# Side-chain changes in a nanobody against a bacterial helix-turn-helix regulator

The surface covered by this nanobody was mostly helical, a stretch of a bacterial helix-turn-helix transcriptional regulator where tyrosines and leucines lay among many glutamates. All structures and changes in binding came from a computer model evaluating predicted interfaces, and none was measured.

Target sequence: MARINAKALHEQAMRDDPEYRREYEALEEEYNLVEAMLDARQQAGLTQAQVAERMGVKQPVVAKMEGGKSNVSLDTLKRYAKATGTKIKVEFTRV

Starting nanobody: DVQLQASGGGSVQAGGSLRLSCVASQNISDFIAMGWYRQVPGSQRERVALIRGDRILYAGSVEGRFTISRDNAKNSIYLQMNNLKPEDSAVYYCRAQSSNAYWGQGTQVTVSS

Modelled complex:
Amino acid sequence: MARINAKALHEQAMRDDPEYRREYEALEEEYNLVEAMLDARQQAGLTQAQVAERMGVKQPVVAKMEGGKSNVSLDTLKRYAKATGTKIKVEFTRV
Amino acid sequence: DVQLQASGGGSVQAGGSLRLSCVASQNISDFIAMGWYRQVPGSQRERVALIRGDRILYAGSVEGRFTISRDNAKNSIYLQMNNLKPEDSAVYYCRAQSSNAYWGQGTQVTVSS
Repeated sequence: MARINAKALHEQAMRDDPEYRREYEALEEEYNLVEAMLDARQQAGLTQAQVAERMGVKQPVVAKMEGGKSNVSLDTLKRYAKATGTKIKVEFTRV
Repeated sequence: DVQLQASGGGSVQAGGSLRLSCVASQNISDFIAMGWYRQVPGSQRERVALIRGDRILYAGSVEGRFTISRDNAKNSIYLQMNNLKPEDSAVYYCRAQSSNAYWGQGTQVTVSS
């Protein structure tokens, strides 16, 4: 499917719509987190079910976390890190 | 397992264009996300463009110059790269995500001044 105008619509919204821009920039941070979580599990050689078992939750909970469709608390992230043999490091960078 | 085959790299002069293609071994509608990443030796891989659902994300350094697209019928995503600059030189990788992440082999893009 060709999306000839999608780029132009995006660029216009970034210029003209502060709410679109805010949501777009928040999406980048969401994907950074999701990618880091998935990388941690895969490097540990674990399935979603195995991580869920270690966390004391059902597999769909882990699948939802890794799909970026849930609000993940810091406490939940710490438990995920423990389950995958990793630690969380957080940096705030100046804008 | 999922296989991703990236192609379309090459050498061009600054200001030129290239189009990268990535063909998946399964229906790409099954992936949560697909995207293009690039890596210069000695640096971390950088996300360049990503499609997830109806949303598209670009790195700021390529905004306005690169366009990611998807063709479900061909199980492919593309990266149209216009107005290329020497700093765009890198190995480009496609990535797909379902329950796991999968990476294609890289394709080299070299932009000379």

Numbering runs sequentially along each chain and follows no antibody scheme. Each trial was built on and compared with the working design, meaning the best so far.

## Trial 1: L50F

The binder's Leu50, in CDR2, packed against the target's Tyr31. With phenylalanine there, the design scored far below the starting nanobody. No reliable binding pose emerged, so the cause was uncertain, though the ring may have been too bulky.

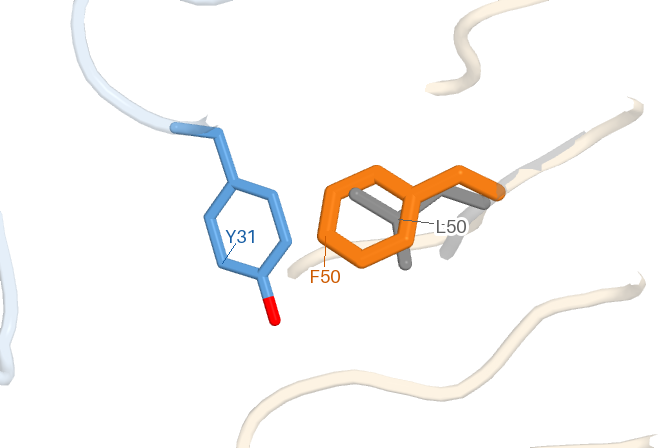
L50F beside target Tyr31, with the old side chain gray, the new one orange and target residues blue. Each close-up shows one of several predicted models, with close polar atoms joined by dashes; the text follows the consensus of the predictions, so the two can differ.

## Trial 2: L50F, R55G and Q97H

L50F returned with two more changes. In the binder, Arg55 of CDR2 lay against target Leu27, while Gln97 of CDR3 touched target Leu38 and hydrogen-bonded to the backbone of Glu66. Predicted binding was far weaker, again without a dependable pose. L50F alone had done as much, so little could be learned about the other two.

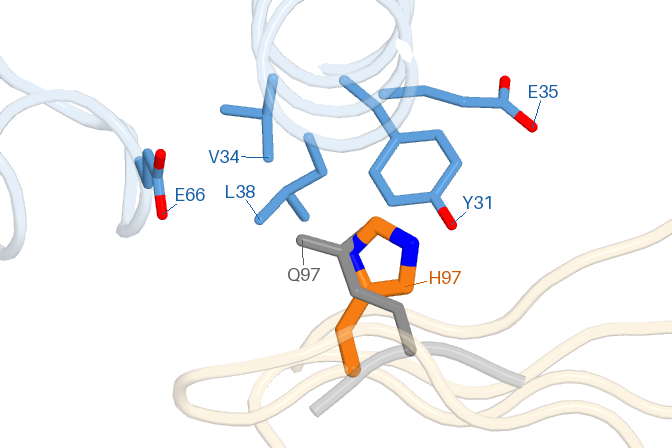
Q97H with target Tyr31, Val34, Glu35, Leu38 and Glu66.

## Trial 3: Y58M

Tyr58, in the binder's CDR2, hydrogen-bonded through its backbone to target Tyr24. The methionine version was predicted to bind more weakly. That bond survived, leaving the loss unexplained by the contacts.

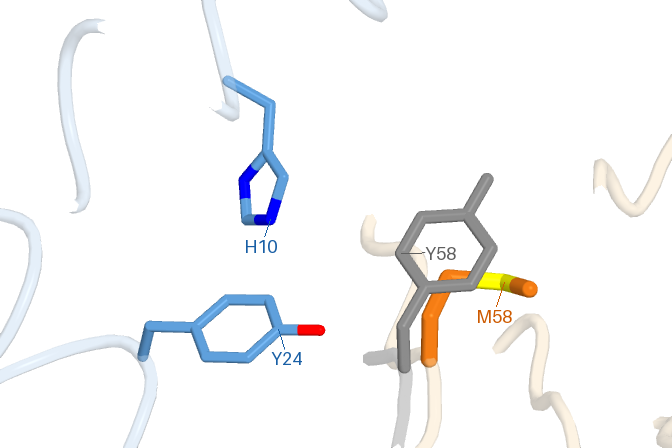
Y58M near target His10 and Tyr24.

## Trial 4: Q97D

The binder's Gln97, which reached target Leu38 and the Glu66 backbone, became a shorter, acidic aspartate. Predicted affinity was higher, and this became the working design.

Asp97 stayed against Leu38 but hydrogen-bonded to target Tyr31 instead of Glu66. Binder Arg55 gained a salt bridge to target Glu23, while binder Arg95 lost one to Glu35. A carboxylate is a good acceptor for a tyrosine hydroxyl, which may explain the gain, although the surrounding shifts could have contributed.

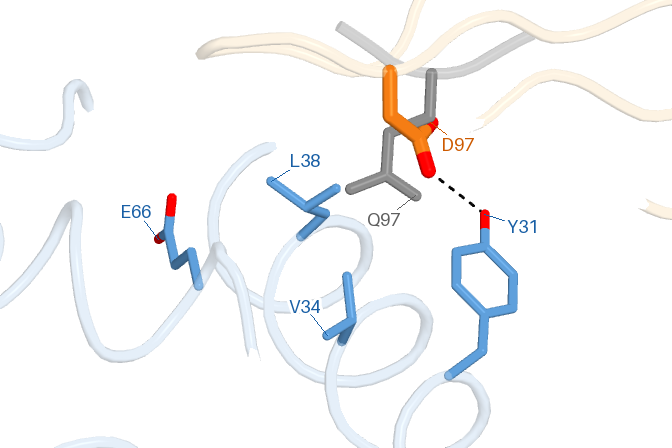
Q97D with target Tyr31, Val34, Leu38 and Glu66.

## Trial 5: L50V, L57F and N100E

In the binder's CDR2, Leu50 touched target Tyr31, and Leu57 rested on Tyr24, Leu27 and Glu28. Asn100 in CDR3 hydrogen-bonded to target Arg41. The triple change scored below the working design.

Val50 still met Tyr31, Phe57 traded Leu27 for Tyr31, and Glu100 bonded to target Gln42 instead of Arg41. Binder Asp97 also came near target Glu35, a possible repulsion. No single change could be blamed.

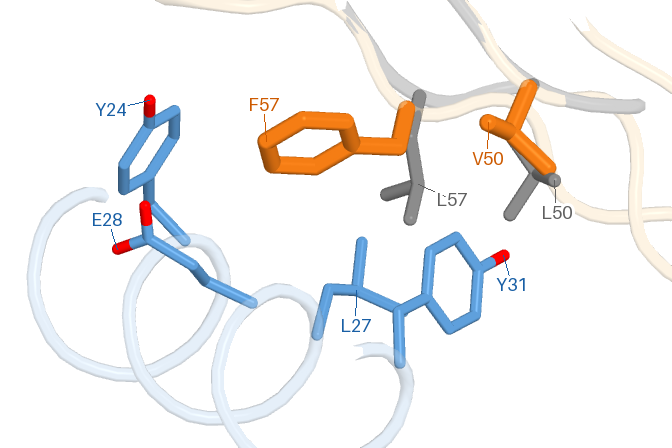
L57F and L50V with target Tyr24, Leu27, Glu28 and Tyr31, the old binder overlaid on the new pose.

## Trial 6: N100R

This time binder Asn100, the partner of target Arg41, was changed alone. Predicted affinity was much lower with arginine. The new side chain packed against and hydrogen-bonded to target Gln42, giving up Arg41. It was probably too long to reproduce the original bond, and its positive charge may have been unwelcome near another arginine.

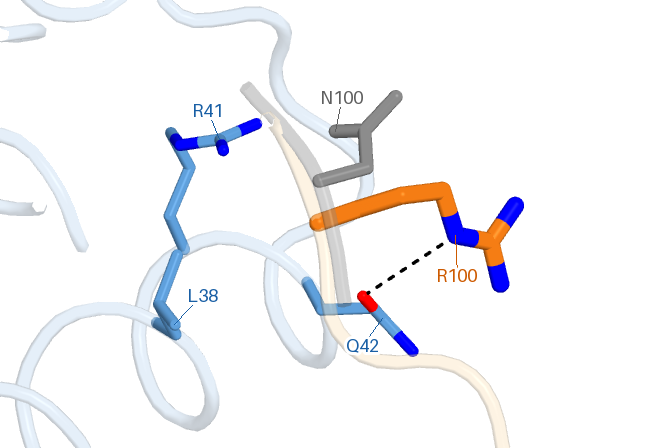
N100R with target Leu38, Arg41 and Gln42.

## Trial 7: L57Y

The binder's Leu57 sat against target Tyr24, Leu27 and Glu28. Tyrosine in its place gave weaker predicted binding. It added a hydrogen bond to Glu28 but left Tyr24, and binder Arg55 switched from target Glu23 to Glu30. Leucine's shape seemed to suit this patch better than a ring did.

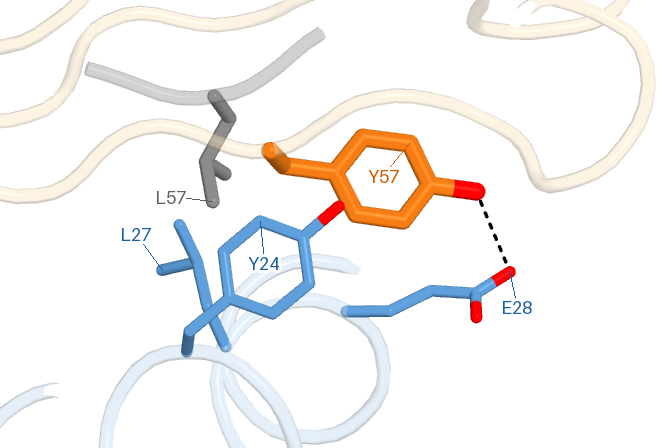
L57Y with target Tyr24, Leu27 and Glu28.

## Trial 8: A101G

Ala101, in the binder's CDR3, made a backbone hydrogen bond to target Gln42. With glycine, the nanobody was predicted to bind far more weakly. The bond remained, but binder Arg52 lost its contact with target Leu27, and Arg55 its salt bridge to target Glu23. Glycine may have loosened the loop, though the local contacts did not explain so large a drop.

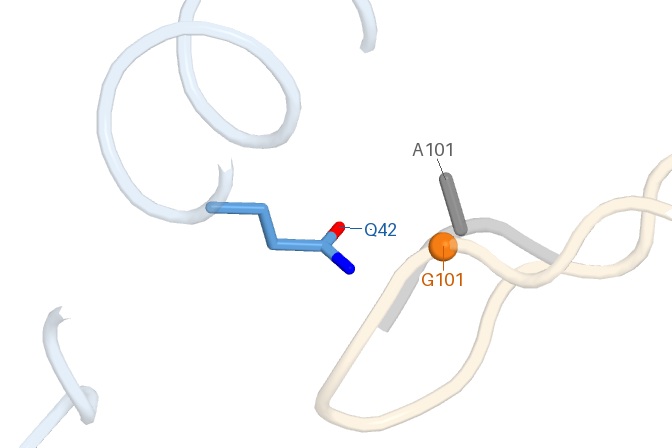
A101G beside target Gln42.

## Trial 9: R52Y

Arg52, in the binder's CDR2, packed against target Leu27 and Tyr31, formed a salt bridge with Glu30 and hydrogen-bonded to the Gly67 backbone. The tyrosine variant scored above the working design and replaced it, carrying Asp97 along.

Tyr52 lay across Leu27, Glu30 and Tyr31 and hydrogen-bonded to Glu30, while binder Ile32 settled against target Gly67. Broad packing by the ring apparently outweighed the loss of both this salt bridge and the one from binder Arg55 to target Glu23.

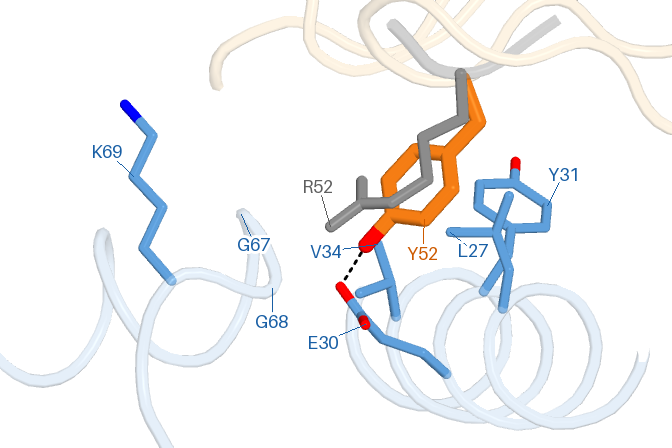
R52Y with target Leu27, Glu30, Tyr31, Val34, Gly67, Gly68 and Lys69.

## Trial 10: S99N

The binder's Ser99, in CDR3, hydrogen-bonded to target Arg41 through its backbone. Asparagine left predicted affinity about the same and was not kept. The bond persisted, as might be expected of a main-chain contact.

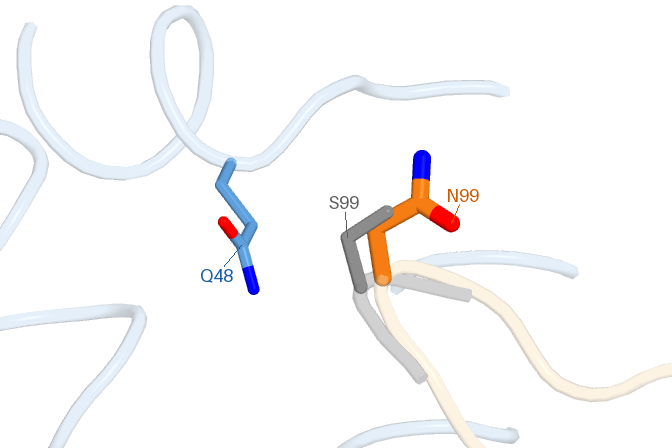
S99N near target Gln48.

## Trial 11: S99A

Alanine removed the hydroxyl from binder Ser99, whose backbone met target Arg41. It scored about level with the working design, so serine stayed. The backbone bond was again intact, suggesting that the hydroxyl contributed little.

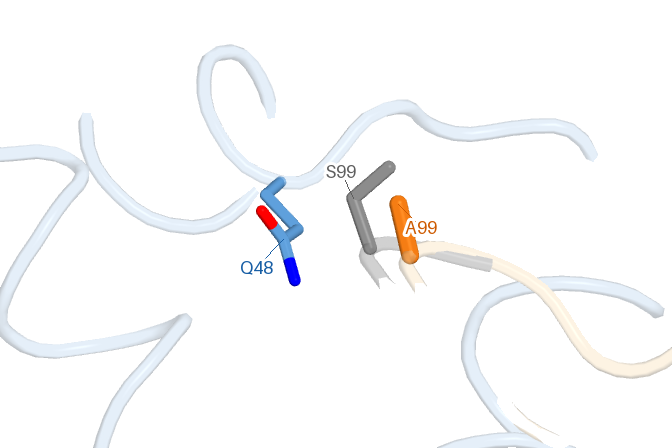
S99A near target Gln48.

## Trial 12: A33V, L50G and N100Q

The binder's Ala33, in CDR1, and Leu50 both touched target Tyr31, while its Asn100 engaged target Arg41 and Gln42. Together the three changes gave lower predicted affinity.

Val33 reached target Val34 as well as Tyr31, but Gly50 and Gln100 only grazed the target. Binder Asp97 also lost its bond to Tyr31. These losses plausibly outweighed the added packing, though the changes could not be separated.

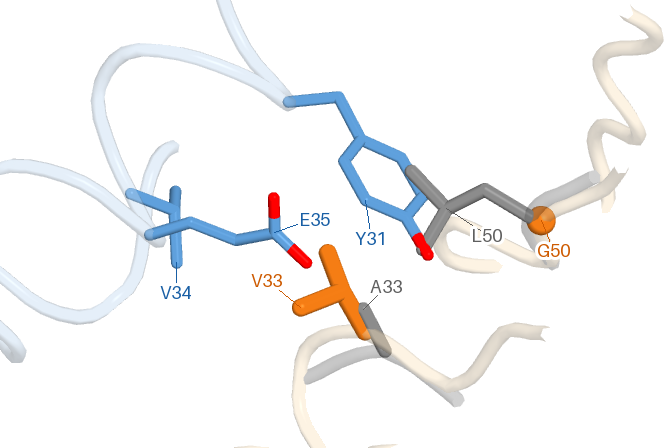
A33V and L50G with target Tyr31, Val34 and Glu35.

## Trial 13: I32V, L50Y and R95L

Binder Ile32 in CDR1 touched target Gly67, Leu50 touched target Tyr31, and Arg95 in CDR3 formed a salt bridge with target Asp39. This combination scored far below the working design.

The nanobody adopted a different pose, with Tyr50 and Leu95 against target Gln42 and Val32 making no consistent contact. A ring at position 50 was suspect after L50F, but the other changes may also have mattered.

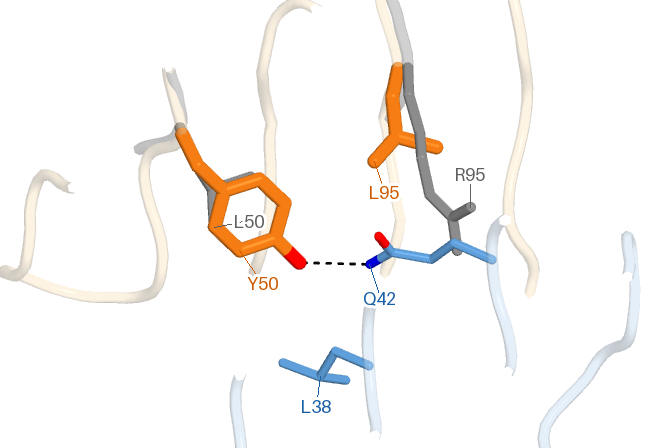
R95L and L50Y with target Leu38 and Gln42, the old binder overlaid on the new pose.

## Trial 14: G53K, I56M and S99N

In the binder's CDR2, Gly53 had no regular target contact and Ile56 only brushed target Tyr24. Ser99 made its backbone bond to target Arg41. The variant was predicted to bind more tightly, and all three changes entered the working design.

Lys53 packed against target Leu27, formed a salt bridge with Glu30 and hydrogen-bonded to the Gly68 backbone. Met56 remained marginal, Asn99 kept the backbone bond, and binder Tyr58 gained contact with target Lys7. Lysine, with its greasy stem and positive tip, was the likeliest contributor, but it was never tested alone.

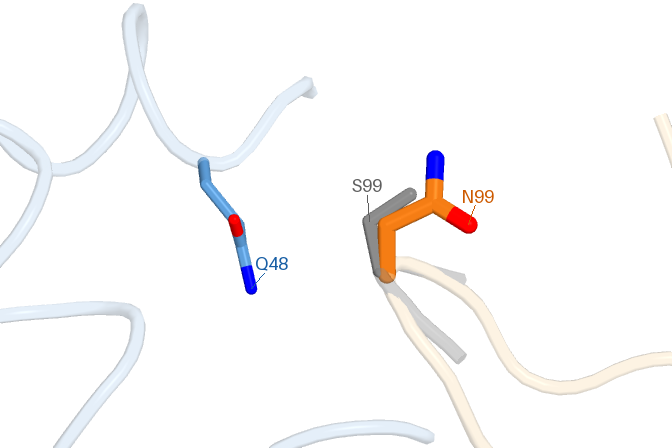
S99N near target Gln48.

## Trial 15: Y52D

The binder's Tyr52 covered target Leu27, Glu30 and Tyr31. Predicted binding was weaker with aspartate. Asp52 touched and hydrogen-bonded to Tyr31 alone, and neighboring binder Lys53 lost both Leu27 and Glu30. A short acid probably covered too little of this patch and may have been repelled by Glu30.

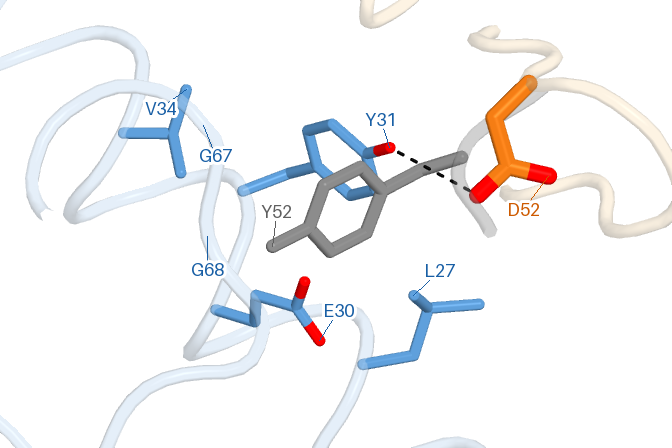
Y52D with target Leu27, Glu30, Tyr31, Val34, Gly67 and Gly68.

## Trial 16: Y52L

Leucine was next to replace binder Tyr52 over target Leu27, Glu30 and Tyr31. The design was predicted to bind much more weakly. Leu52 kept Leu27 and Tyr31 but missed Glu30, while binder Ile32 and Lys53 lost target Gly67 and Gly68, respectively. Hydrophobicity alone seemed insufficient, although the contacts did not show why leucine fared worse than aspartate.

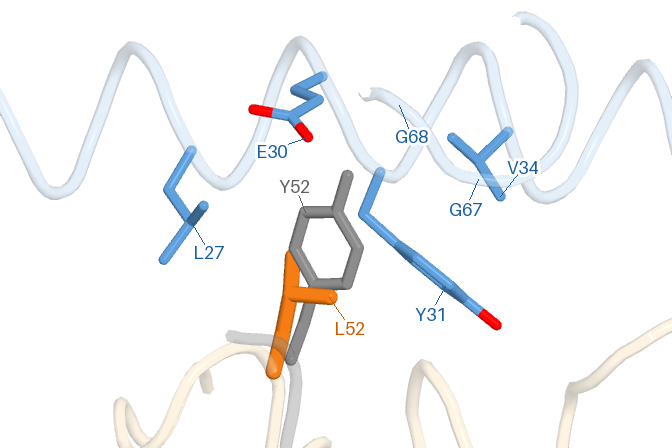
Y52L with target Leu27, Glu30, Tyr31, Val34, Gly67 and Gly68.

## Trial 17: A33V, R55Y and Y58W

Binder Ala33 touched target Tyr31, and Arg55 lay on target Leu27 with a salt bridge to Glu23. Binder Tyr58 contacted target Lys7 and Tyr24. With all three replaced, predicted affinity was lower.

Val33 stayed on Tyr31, Tyr55 spread over target Tyr20, Glu23, Tyr24 and Leu27, and Trp58 added target His10. The extra packing may not have repaid the lost salt bridge, but no change was isolated.

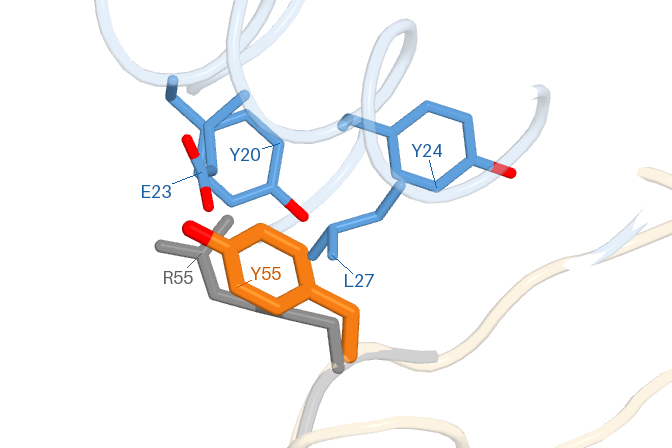
R55Y with target Tyr20, Glu23, Tyr24 and Leu27.

## Trial 18: N99D

The binder's Asn99, bonded through its backbone to target Arg41, became aspartate. Predicted binding was essentially unchanged, and asparagine stayed. The bond held, though binder Tyr58 lost contact with target Lys7. Even a negative charge appeared to matter little at position 99.

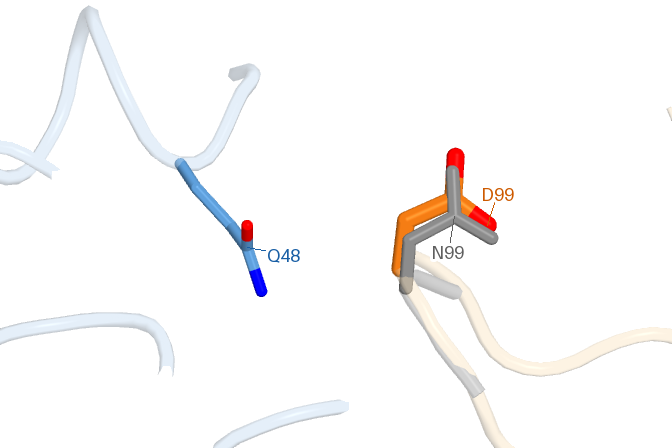
N99D near target Gln48.

## Trial 19: Y52F

Phenylalanine removed only the hydroxyl of binder Tyr52, which packed against target Leu27, Glu30 and Tyr31 and hydrogen-bonded to Glu30. It scored about the same as the working design, which kept tyrosine. Phe52 preserved the packing without the hydrogen bond, pointing to the ring as the important feature.

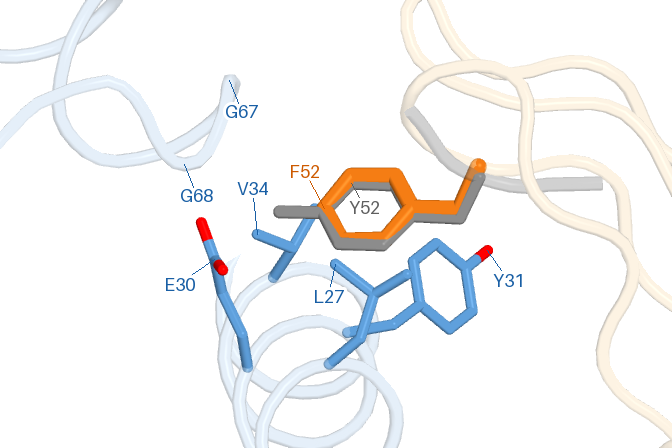
Y52F with target Leu27, Glu30, Tyr31, Val34, Gly67 and Gly68.

## The resulting design

The best design came from trial 14 and carried R52Y, G53K, I56M, Q97D and S99N. Its interface was modelled with confidence, and it was predicted to bind far more tightly than the starting nanobody.

Final sequence: DVQLQASGGGSVQAGGSLRLSCVASQNISDFIAMGWYRQVPGSQRERVALIYKDRMLYAGSVEGRFTISRDNAKNSIYLQMNNLKPEDSAVYYCRADSNNAYWGQGTQVTVSS

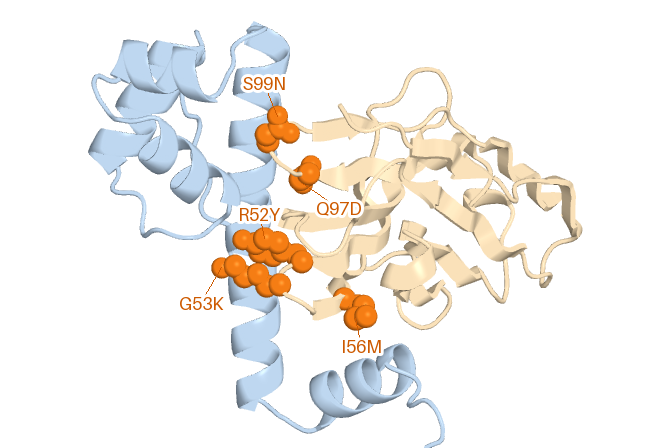
The whole final complex, with the target pale blue, the binder pale orange and side chains that differ from the start as orange spheres.

## What this target wants from a binder

The predictions favored close packing around target Leu27, Glu30 and Tyr31. At binder position 52, that meant an aromatic ring, either tyrosine or phenylalanine. The best design also placed Lys53 against target Glu30 and Arg55 against Glu23, though neither was tested alone. Leucine remained preferred at binder positions 50 and 57, and tyrosine at 58.

In CDR3, the predictions favored Asp97 bonding to target Tyr31, Asn100 reaching target Arg41, and alanine at 101. Position 99 acted through its backbone and accepted serine, alanine, asparagine or aspartate. The binder's framework residues Tyr37 and Arg47 held target Glu35 in the final model but were never varied.

The choices to avoid, according to the predictions, were rings at binder positions 50 and 57, leucine or aspartate at 52, methionine at 58, arginine at 100 and glycine at 101.